# A nanobody against methylmalonyl-CoA epimerase

The target is methylmalonyl-CoA epimerase from Bacteroidota.

Target sequence: MRKIEHLGIAVKDLGKSNELFSRLFGQEAYKVEKVEGEAVVTSFFQIGDVKIELLEAASEDSAIAKFIDKRSEGIHHVAFAVDDIYAEMDRLKKEGFELLNDIPKRGADHKLVVFLHPRSTNGVLVELCQDMGGGSSIK

Starting nanobody, numbered sequentially along the chain: EVQLVESGGGLVQPGRSLTLSCAASGFDASDYPNGWYRQAPGKQRELVAAIDGDLAALADSVKGRFTISRDNAKNSIYLQMNSLRPEDTALYYCAAEEHIDFKIYWGQGTQVTVSS

A model of the two together, with the target as the first chain:
């Protein structure tokens, strides 16, 4: 693992939370992206080398909707950048961690992602993410 | 009803190429992460290639030799296998995984045998 890539924060109303967190950080969200596979809409703030992602459920089936229903708004997950998601998945399975998804899937911001089951990590939802270098991104 | 049907396996000489195809029905494969797995005799099933949208990842053992792709119009996933080696001999499975519930749908497998 190279670094903390982002914190994901579950929110009920992205518009209200964008305004709130913009005042907190003294800057506006630099991007809003709909992540169809995860049924969420995500706002992005860059705080130093770490992103803050505000996540609003796009449907009741979303993991974010389920999280809010059970725990209300709050920190949903922490994400760590990895250079080779395949190698990290294999290494972590051998170390006894449980993966939630077995096939790396598309997350926000042009990344492949895998989640660890929180029961393997003291109740913390951990994401591994690999930057795939999108078409407009260089090398 | 979700179905995945693999085809294109066979017996080939080392250094040759094969293309595996996976036809999906009962769902839109483009809505899911898809993978190709393989299982050699006496070994555990391993994921060798994954694709979701325009993003793809391959296991180190096949990087530079295999390519995964998807044709959304045909609802099909492909594994192009070049420079085949005897250690690539395995039963190859197509898979699709739900984003939220993580249920995996499997094909029946297609045999690839690389031998002189």
């Amino acid at each position: 693992m190279r670094k903390i890539e982002h914190l994901g924060i579950a929110v009920k109303d992205l518009g209200k939370s964008n305004e709130l967190f913009s005042r907190l950080f003294g800057q506006e969200a630099y991007k809003v992206e709909k992540v169809e596979g995860e049924a969420v809409v995500t706002s992005f703030f860059q705080i130093g080398d770490v992103k803050i992602e505000l996540l609003e459920a796009a449907s009741e089936d979303s993991a974010i909707a389920k999280f809010i229903d059970k725990r209300s708004e709050g920190i949903h997950h922490v994400a760590f950048a990895v250079d080779d998601i395949y190698a990290e998945m294999d290494r972590l399975k051998k170390e006894g961690f449980e993966l939630l998804n077995d096939i790396p899937k598309r997350g926000a911001d042009h990344k492949l992602v895998v989640f660890l089951h929180p029961r393997s990590t003291n109740g913390v939802l951990v994401e591994l993410c690999q930057d795939m270098g999108g078409g407009s991104s260089i090398k | 009803e979700v179905q995945l049907v693999e085809s294109g396996g066979g017996l080939v000489q080392p250094g040759r190429s094969l293309t595996l195809s996976c036809a999906a029905s009962g769902f839109d494969a483009s809505d899911y992460p898809n993978g190709w797995y393989r299982q050699a005799p006496g070994k555990q099933r391993e994921l060798v290639a994954a694709i979701d949208g325009d993003l793809a990842a391959l296991a180190d053992s096949v990087k530079g030799r295999f390519t995964i792709s998807r044709d959304n119009a045909k609802n099909s996933i492909y594994l192009q296998m070049n420079s085949l080696r005897p250690e690539d001999t395995a039963l190859y499975y197509c898979a699709a995984e739900e984003h939220i519930d993580f249920k995996i749908y499997w094909g029946q497998g297609t045999q690839v045998t690389v031998s002189s």

All structures and binding effects here come from computed models of the complex, not from measurements.

## CDR3 and CDR1 at the target loop around Ile103

The first candidate changes the binder's phenylalanine 102 to methionine. This CDR3 phenylalanine rests against Leu100 and Asn101 in a target loop. In the prediction, the variant looks like a far worse binder than the starting design, which remains the running best. The model finds no reliable placement for it, so there are no new contacts to inspect. A flexible, unbranched chain may fill this spot less well than the ring does.

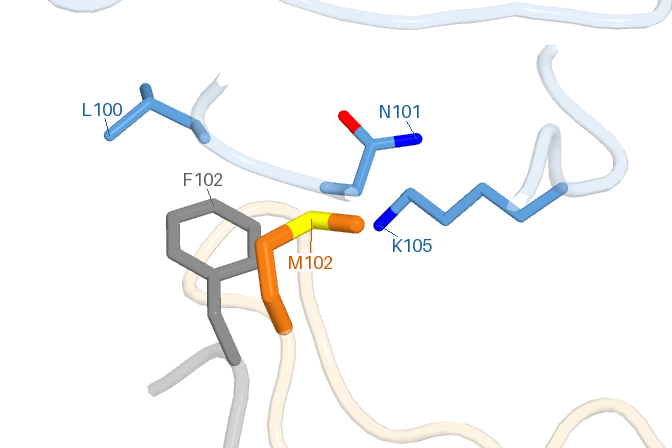
Binder phenylalanine 102 to methionine, with the old side chain in gray, the new one in orange, and target Leu100, Asn101 and Lys105 in blue. Each close-up shows one of several predicted models, with close polar atoms joined by dashes; the text follows the consensus of the predictions, so the two can differ.

Nearby in CDR3, the binder's isoleucine 104 lies against target Asp102. With isoleucine 104 changed to leucine, the interface is predicted to become stronger, and this candidate becomes the running best. Leu104 keeps the Asp102 contact and also reaches target Ile103. The two side chains are the same size, so the benefit probably comes from shape: branching farther from the backbone may bring a methyl group up to the nonpolar Ile103.

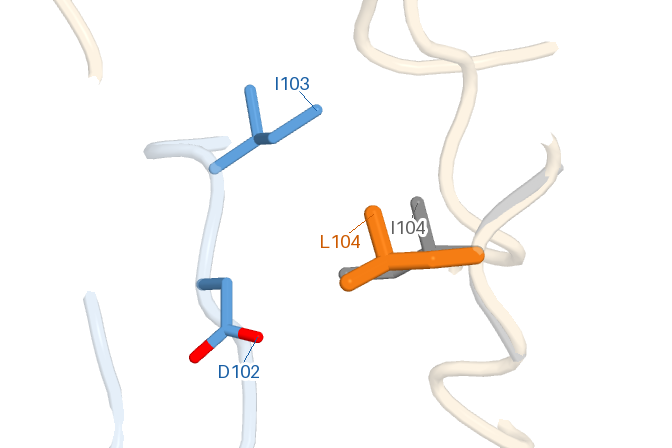
Binder isoleucine 104 to leucine, beside target Asp102 and Ile103.

In CDR1, the mutation of proline 33 to tryptophan replaces a compact ring that sits against target Ile103 and Lys105. The predicted interface is far poorer than that of the running best, so the proline stays. The variant has no dependable docked position. The large indole plausibly needs more room than these two target residues leave.

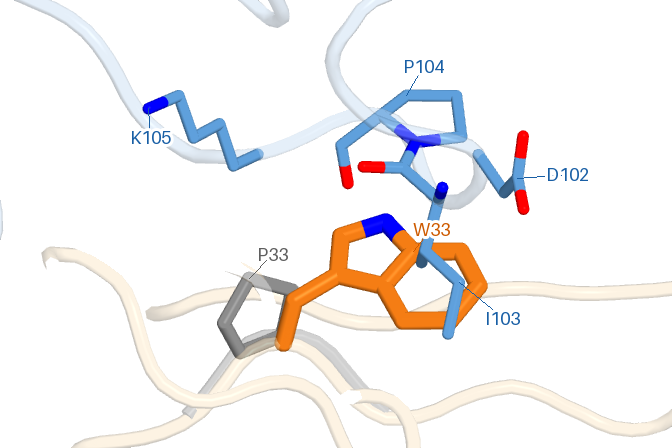
Binder proline 33 to tryptophan, laid onto the earlier design's pose, with target Asp102, Ile103, Pro104 and Lys105.

## Contacts with target Tyr86 and the stretch from Leu100 to Lys105

The next candidate pairs alanine 57 to serine in CDR2 with glutamate 97 to glutamine in CDR3. The alanine touches target Tyr86. The glutamate lies along target Asn101, Asp102 and Ile103 and hydrogen bonds to the backbone of the latter two, with its negative charge close to that of Asp102. The modelled variant looks like a better binder than the running best, and both mutations are carried forward.

Binder Ser57 hydrogen bonds to Tyr86 through both backbone and side chain. Binder Gln97 keeps the glutamate's backbone bonds and adds a hydrogen bond to Asp102 itself. In the framework, Tyr37 gains a bond to the target's Asp102 backbone and Leu47 meets target Pro104. Meanwhile, binder Ala49 loses its backbone bond to Tyr86, and binder Leu55 leaves target Lys111 and Leu112. Relief of charge repulsion and the added hydroxyl could both help, but their contributions cannot be separated.

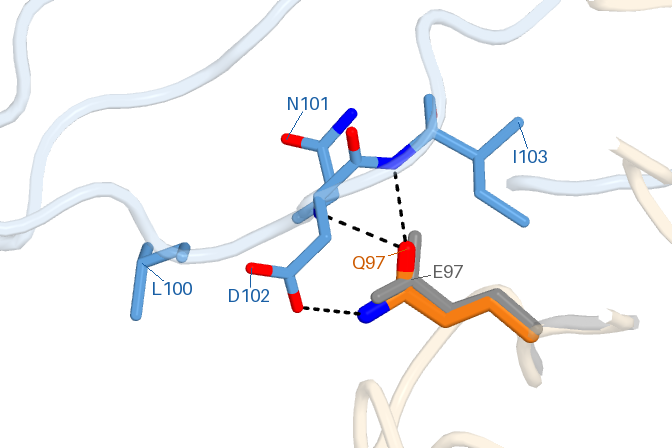
Binder glutamate 97 to glutamine, with target Leu100, Asn101, Asp102 and Ile103.

Changing the binder's phenylalanine 102 to leucine again removes the ring that meets target Leu100 and Asn101. The interface is expected to become neither stronger nor weaker, and the running best is unchanged. Leucine touches the same two residues. Elsewhere in CDR3, His99 gains a hydrogen bond to target Glu38 and contact with Lys105, and Ile100 reaches target Asp61. An aromatic ring therefore seems unnecessary here, although the contacts do not explain why leucine is tolerated when methionine, in the starting design, is not.

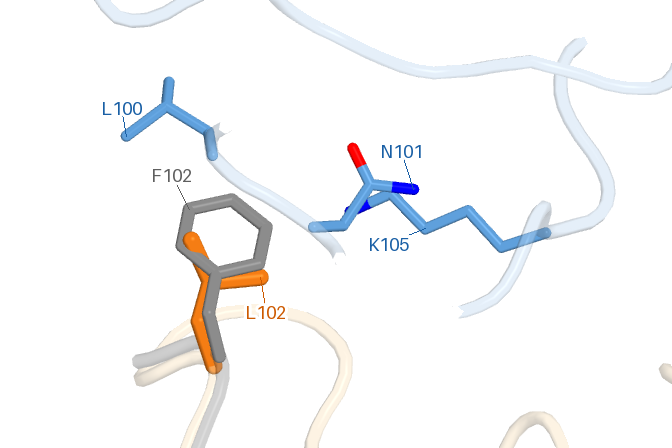
Binder phenylalanine 102 to leucine, near target Leu100, Asn101 and Lys105.

The CDR1 mutation of glycine 35 to tryptophan alters a residue that only grazes target Ile103. The computed interface is far worse than that of the running best, and the glycine is retained. No convincing complex emerges. Position 35 usually lies on a nanobody's sheet face, beneath the loops, where a tryptophan could crowd its own neighbors or block the approach of Ile103.

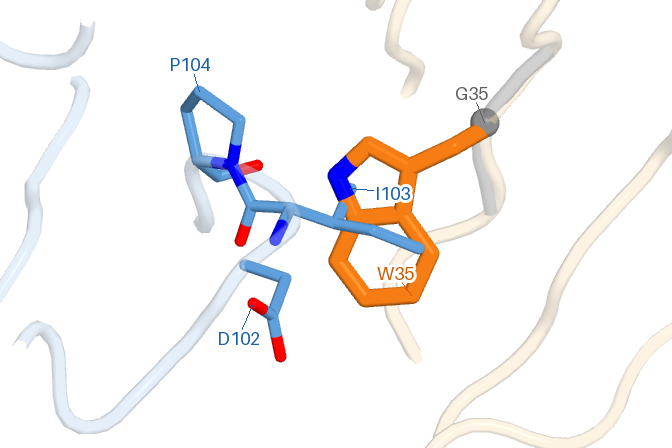
Binder glycine 35 to tryptophan, laid onto the earlier design's pose, with target Asp102, Ile103 and Pro104.

At the base of CDR3, alanine 95 to valine enlarges another residue in marginal contact with target Ile103. In the model, this variant looks like neither a better nor a worse binder than the running best, and it is not kept. Valine does settle against Ile103, but binder Tyr37 loses its own contact there, while binder Leu55 trades target His110 for Leu112. The gains and losses may simply cancel.

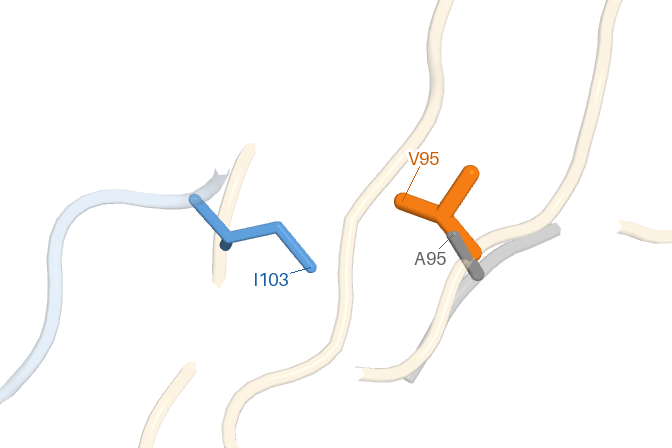
Binder alanine 95 to valine, next to target Ile103.

Another candidate combines the binder mutations serine 57 to tryptophan and glutamine 97 to methionine. The serine hydrogen bonds to target Tyr86, and the glutamine to target Asp102 and Ile103. The interface is predicted to become much weaker, so neither mutation is adopted. Trp57 still touches Tyr86, and Met97 lies against target Asn101, Ile103 and Lys105, but the hydrogen bonds at both positions disappear. Binder Ala50 also loses its backbone bond to Tyr86, and binder Asp52 its contact with Lys105. Nonpolar contact appears to be a poor substitute for these polar links, though either mutation could account for most of the loss.

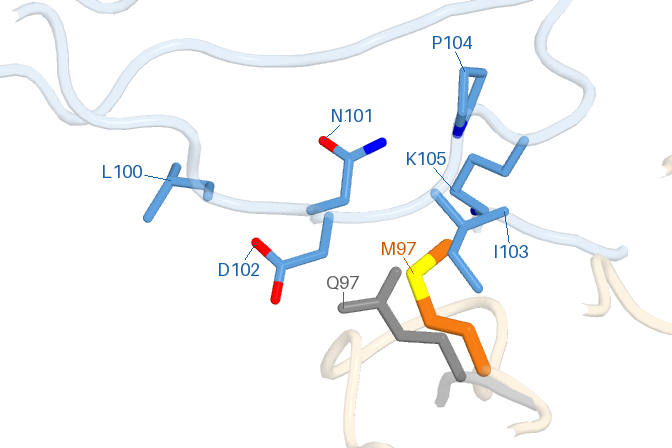
Binder glutamine 97 to methionine, along the target stretch from Leu100 to Lys105.

## The tip and flanks of CDR3

At the tip of CDR3, isoleucine 100 to phenylalanine replaces a side chain that lightly brushes target Gly37, Glu38, Asp61, Ala63 and Lys66. The modelled interface is far worse than that of the running best, and the isoleucine stays. The ring makes fuller contact, with target Glu38, Ala39, Asp61 and Ser62. However, the hydrogen bonds from binder Tyr37 to target Asp102 and from binder Ala50 to target Tyr86 are lost, and binder Leu47 moves from target Pro104 to Ile103. Pressing a ring into this largely polar patch may shift the whole nanobody at the expense of better contacts.

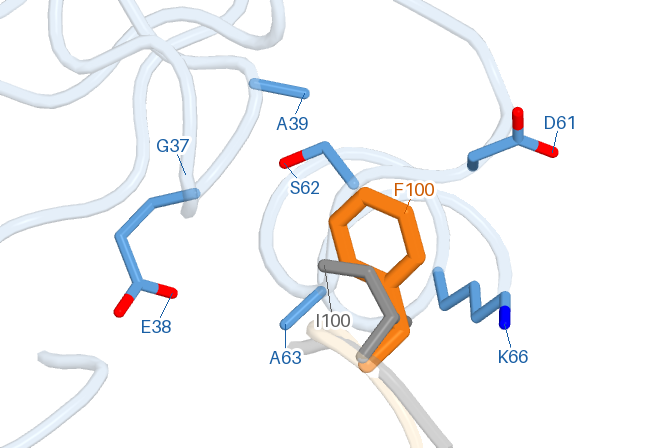
Binder isoleucine 100 to phenylalanine, among target Gly37, Glu38, Ala39, Asp61, Ser62, Ala63 and Lys66.

The binder mutation glutamine 97 to tyrosine removes the amide that touches target Asn101 and hydrogen bonds to Asp102 and Ile103. The variant is predicted to be a far worse binder than the running best and is set aside. It cannot be placed on the target with confidence. A rigid phenol is probably too bulky here, and its hydroxyl is unlikely to reproduce the bonding geometry of the amide.

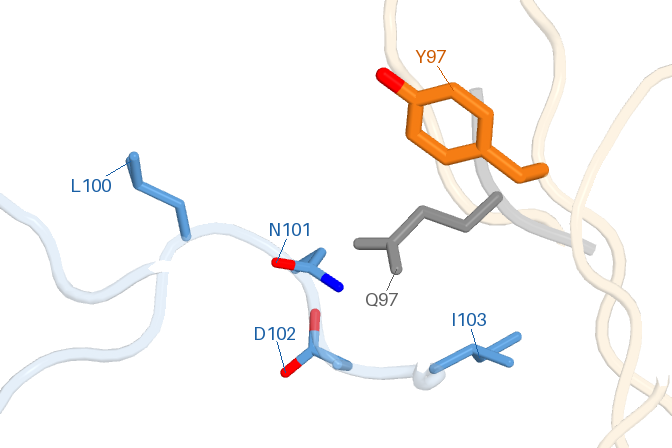
Binder glutamine 97 to tyrosine, laid onto the earlier design's pose, with target Leu100, Asn101, Asp102 and Ile103.

Changing the binder's phenylalanine 102 to tyrosine adds a hydroxyl to the ring beside target Leu100 and Asn101. The interface is expected to stay about as strong, and the phenylalanine remains. Tyrosine makes the same contacts and forms no new hydrogen bond to the target, which suggests that the ring does the work and the hydroxyl is merely accommodated.

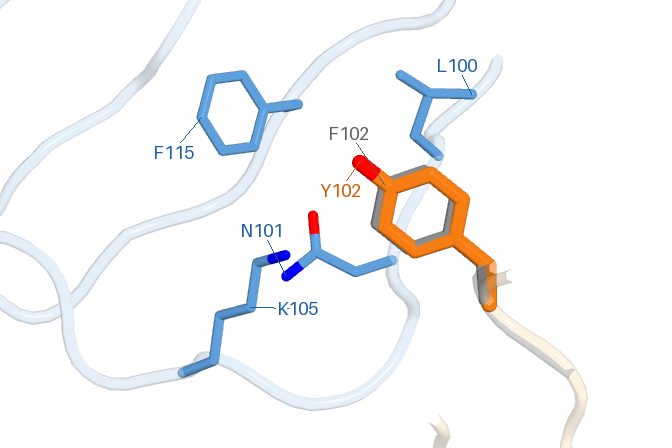
Binder phenylalanine 102 to tyrosine, with target Leu100, Asn101, Lys105 and Phe115.

## CDR1, CDR2 and the base of CDR3

In CDR1, proline 33 to aspartate puts a negative charge at the position touching target Ile103 and Lys105. The computed interface falls far below that of the running best, and the mutation is dropped. Although aspartate could in principle pair with the lysine, no trustworthy binding arrangement is found. Since tryptophan also fares badly, this site may depend on proline's small nonpolar ring or on the backbone shape it imposes.

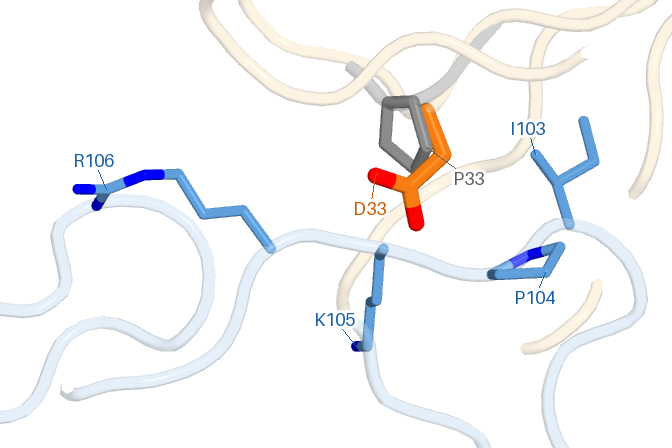
Binder proline 33 to aspartate, laid onto the earlier design's pose, with target Ile103, Pro104, Lys105 and Arg106.

The CDR2 mutation of leucine 58 to glutamine affects a residue with only a glancing contact to target Tyr86. The modelled variant looks like neither a better nor a worse binder, so the running best stands. Glutamine is just as peripheral, while binder Leu55 picks up target Leu112. The side chain at position 58 probably contributes little, whether polar or nonpolar.

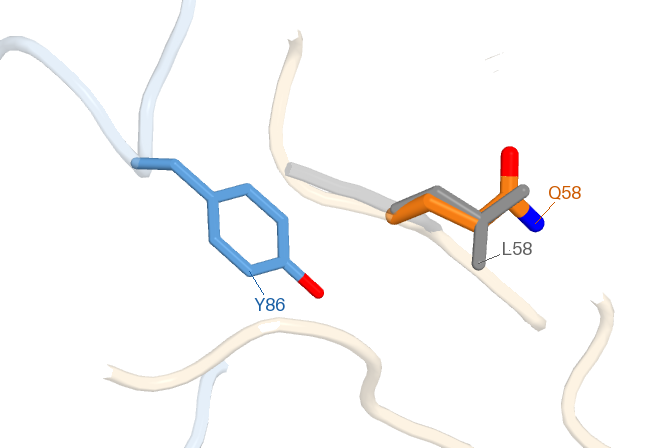
Binder leucine 58 to glutamine, near target Tyr86.

The next candidate joins alanine 50 to methionine in CDR2 with alanine 96 to tryptophan in CDR3. The Ala50 backbone hydrogen bonds to target Tyr86, and Ala96 just reaches target Ile103. Under this pair, the interface is predicted to become much weaker, and both alanines stay. The model does not settle on a reliable complex. Added bulk near the center of the binding face is a plausible cause, but it cannot be assigned to either mutation alone.

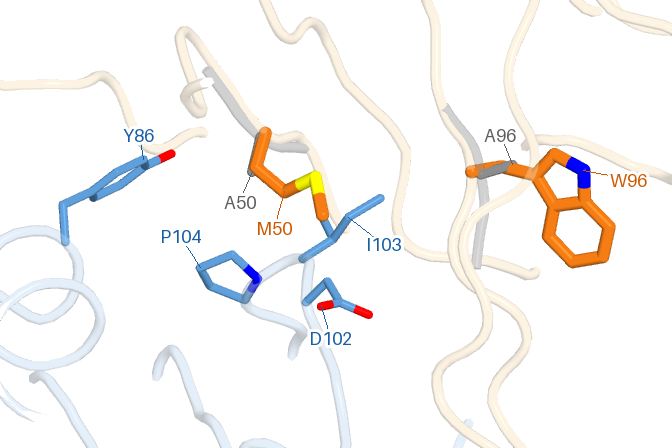
Binder alanine 50 to methionine and alanine 96 to tryptophan, laid onto the earlier design's pose, with target Tyr86, Asp102, Ile103 and Pro104.

Also in CDR2, alanine 56 to leucine lengthens a side chain that skims target Met132. The predicted interface is about equal to that of the running best, and the mutation is not retained. Leucine engages Met132 no more closely, though the neighboring Leu55 gains contact with target Leu112. The extra carbons probably remain mostly in solvent.

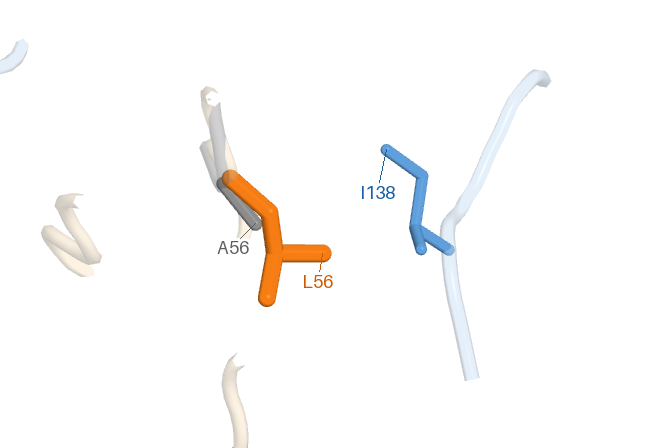
Binder alanine 56 to leucine, shown with target Ile138.

In CDR3, alanine 96 to phenylalanine comes together with glutamine 97 to alanine. Ala96 scarcely contacts target Ile103, whereas Gln97 lies along the target loop and hydrogen bonds to Asp102 and Ile103. In the prediction, this variant looks like a far worse binder than the running best, and it is discarded. Both new residues only brush Ile103, and binder His99 loses its backbone bond to target Lys105. Losing the glutamine's bonds is a likely cause, consistent with the other replacements of Gln97, but the phenylalanine may contribute.

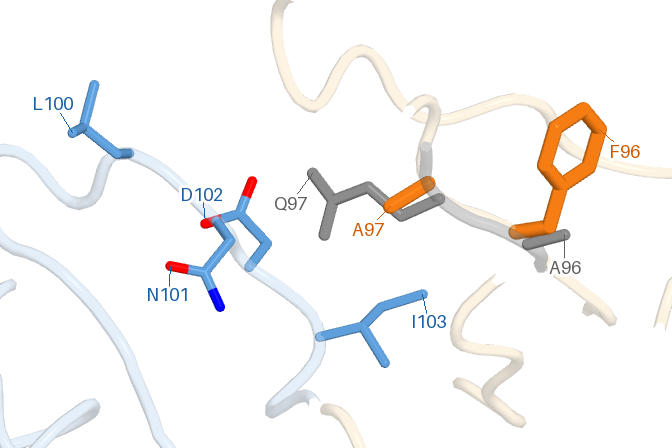
Binder glutamine 97 to alanine and alanine 96 to phenylalanine, with target Leu100, Asn101, Asp102 and Ile103.

Changing alanine 50 to valine adds two methyl groups to the CDR2 residue whose backbone bonds to target Tyr86. The interface is predicted to become stronger, and this candidate takes over as the running best. In place of that bond, Val50 nestles against target Ile103 and Pro104. Binder Leu47 gains target Met89 and binder Leu55 regains target Lys111 and Leu112, although binder Tyr37 loses contact with Ile103. A small branched side chain seems to fill a nonpolar gap without forcing the partners apart.

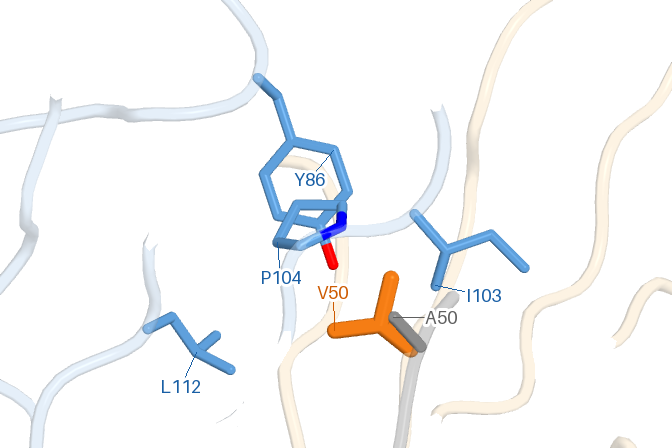
Binder alanine 50 to valine, with target Tyr86, Ile103, Pro104 and Leu112.

## CDR3 beside target Glu38

The binder mutation histidine 99 to glutamine replaces a residue that touches target Gly37, Glu38 and Lys105, hydrogen bonding to Glu38 through its side chain and to Lys105 through its backbone. The computed interface is worse than that of the running best, so the histidine stays. Glutamine keeps the Gly37 contact and the backbone bond, but loses Glu38 and the packing against Lys105. Binder Ile100 also leaves Glu38, binder Leu55 leaves target Lys111, and the salt bridge from binder Asp101 to target Lys66 breaks. The histidine ring may hold the CDR3 tip in position for its neighbors.

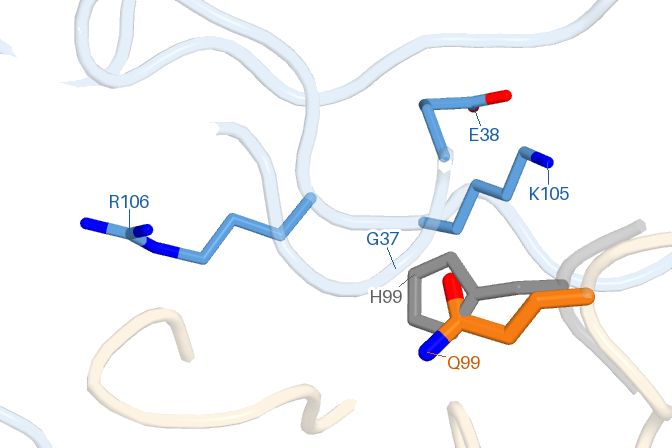
Binder histidine 99 to glutamine, with target Gly37, Glu38, Lys105 and Arg106.

## The whole interface

The best design overall carries alanine 50 to valine, alanine 57 to serine, glutamate 97 to glutamine and isoleucine 104 to leucine. It is predicted to bind far better than the starting nanobody, and its interface is modelled with confidence.

Final sequence: EVQLVESGGGLVQPGRSLTLSCAASGFDASDYPNGWYRQAPGKQRELVAVIDGDLASLADSVKGRFTISRDNAKNSIYLQMNSLRPEDTALYYCAAQEHIDFKLYWGQGTQVTVSS

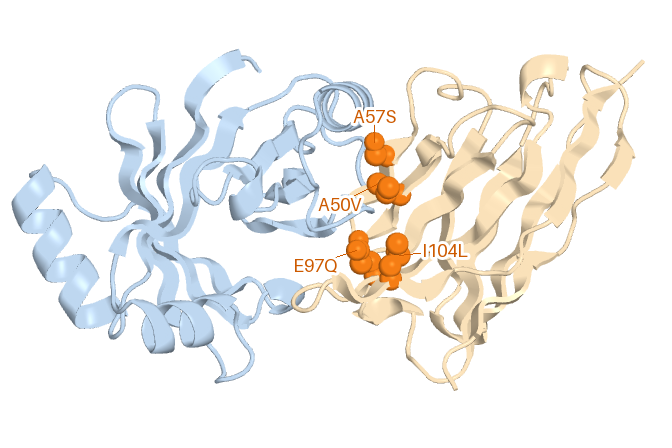
The final complex, with the target in pale blue, the binder in pale orange, and side chains that differ from the start as orange spheres.

The predictions favor a binder that surrounds target Ile103 and Pro104 with modest nonpolar side chains: Pro33, Leu47, Val50 and Leu104. Next to these, they favor the neutral amide of binder Gln97, which bonds to the target loop without repelling Asp102, together with the small hydroxyl of binder Ser57 at target Tyr86. The gain from those two is seen only as a pair.

Toward the edges, the favored design keeps binder His99 on target Glu38, salt bridges from binder Asp101 to target Lys66 and from binder Asp54 to target Arg106, and binder Asp52 and Leu55 against Arg106 and its surroundings. Of these, only the histidine is probed by mutation. Binder position 102 accepts phenylalanine, tyrosine or leucine, and the substitutions tried at 56, 58 and 95 make little predicted difference.

The predictions disfavor tryptophan at binder position 33 or 35, aspartate at 33, tyrosine at 97, glutamine at 99, phenylalanine at 100 and methionine at 102. They also disfavor the paired mutations that bring a large ring to 57 or 96. Overall, they favor small adjustments of shape and polarity that preserve the hydrogen bonds to the target loop around Asp102 and Ile103.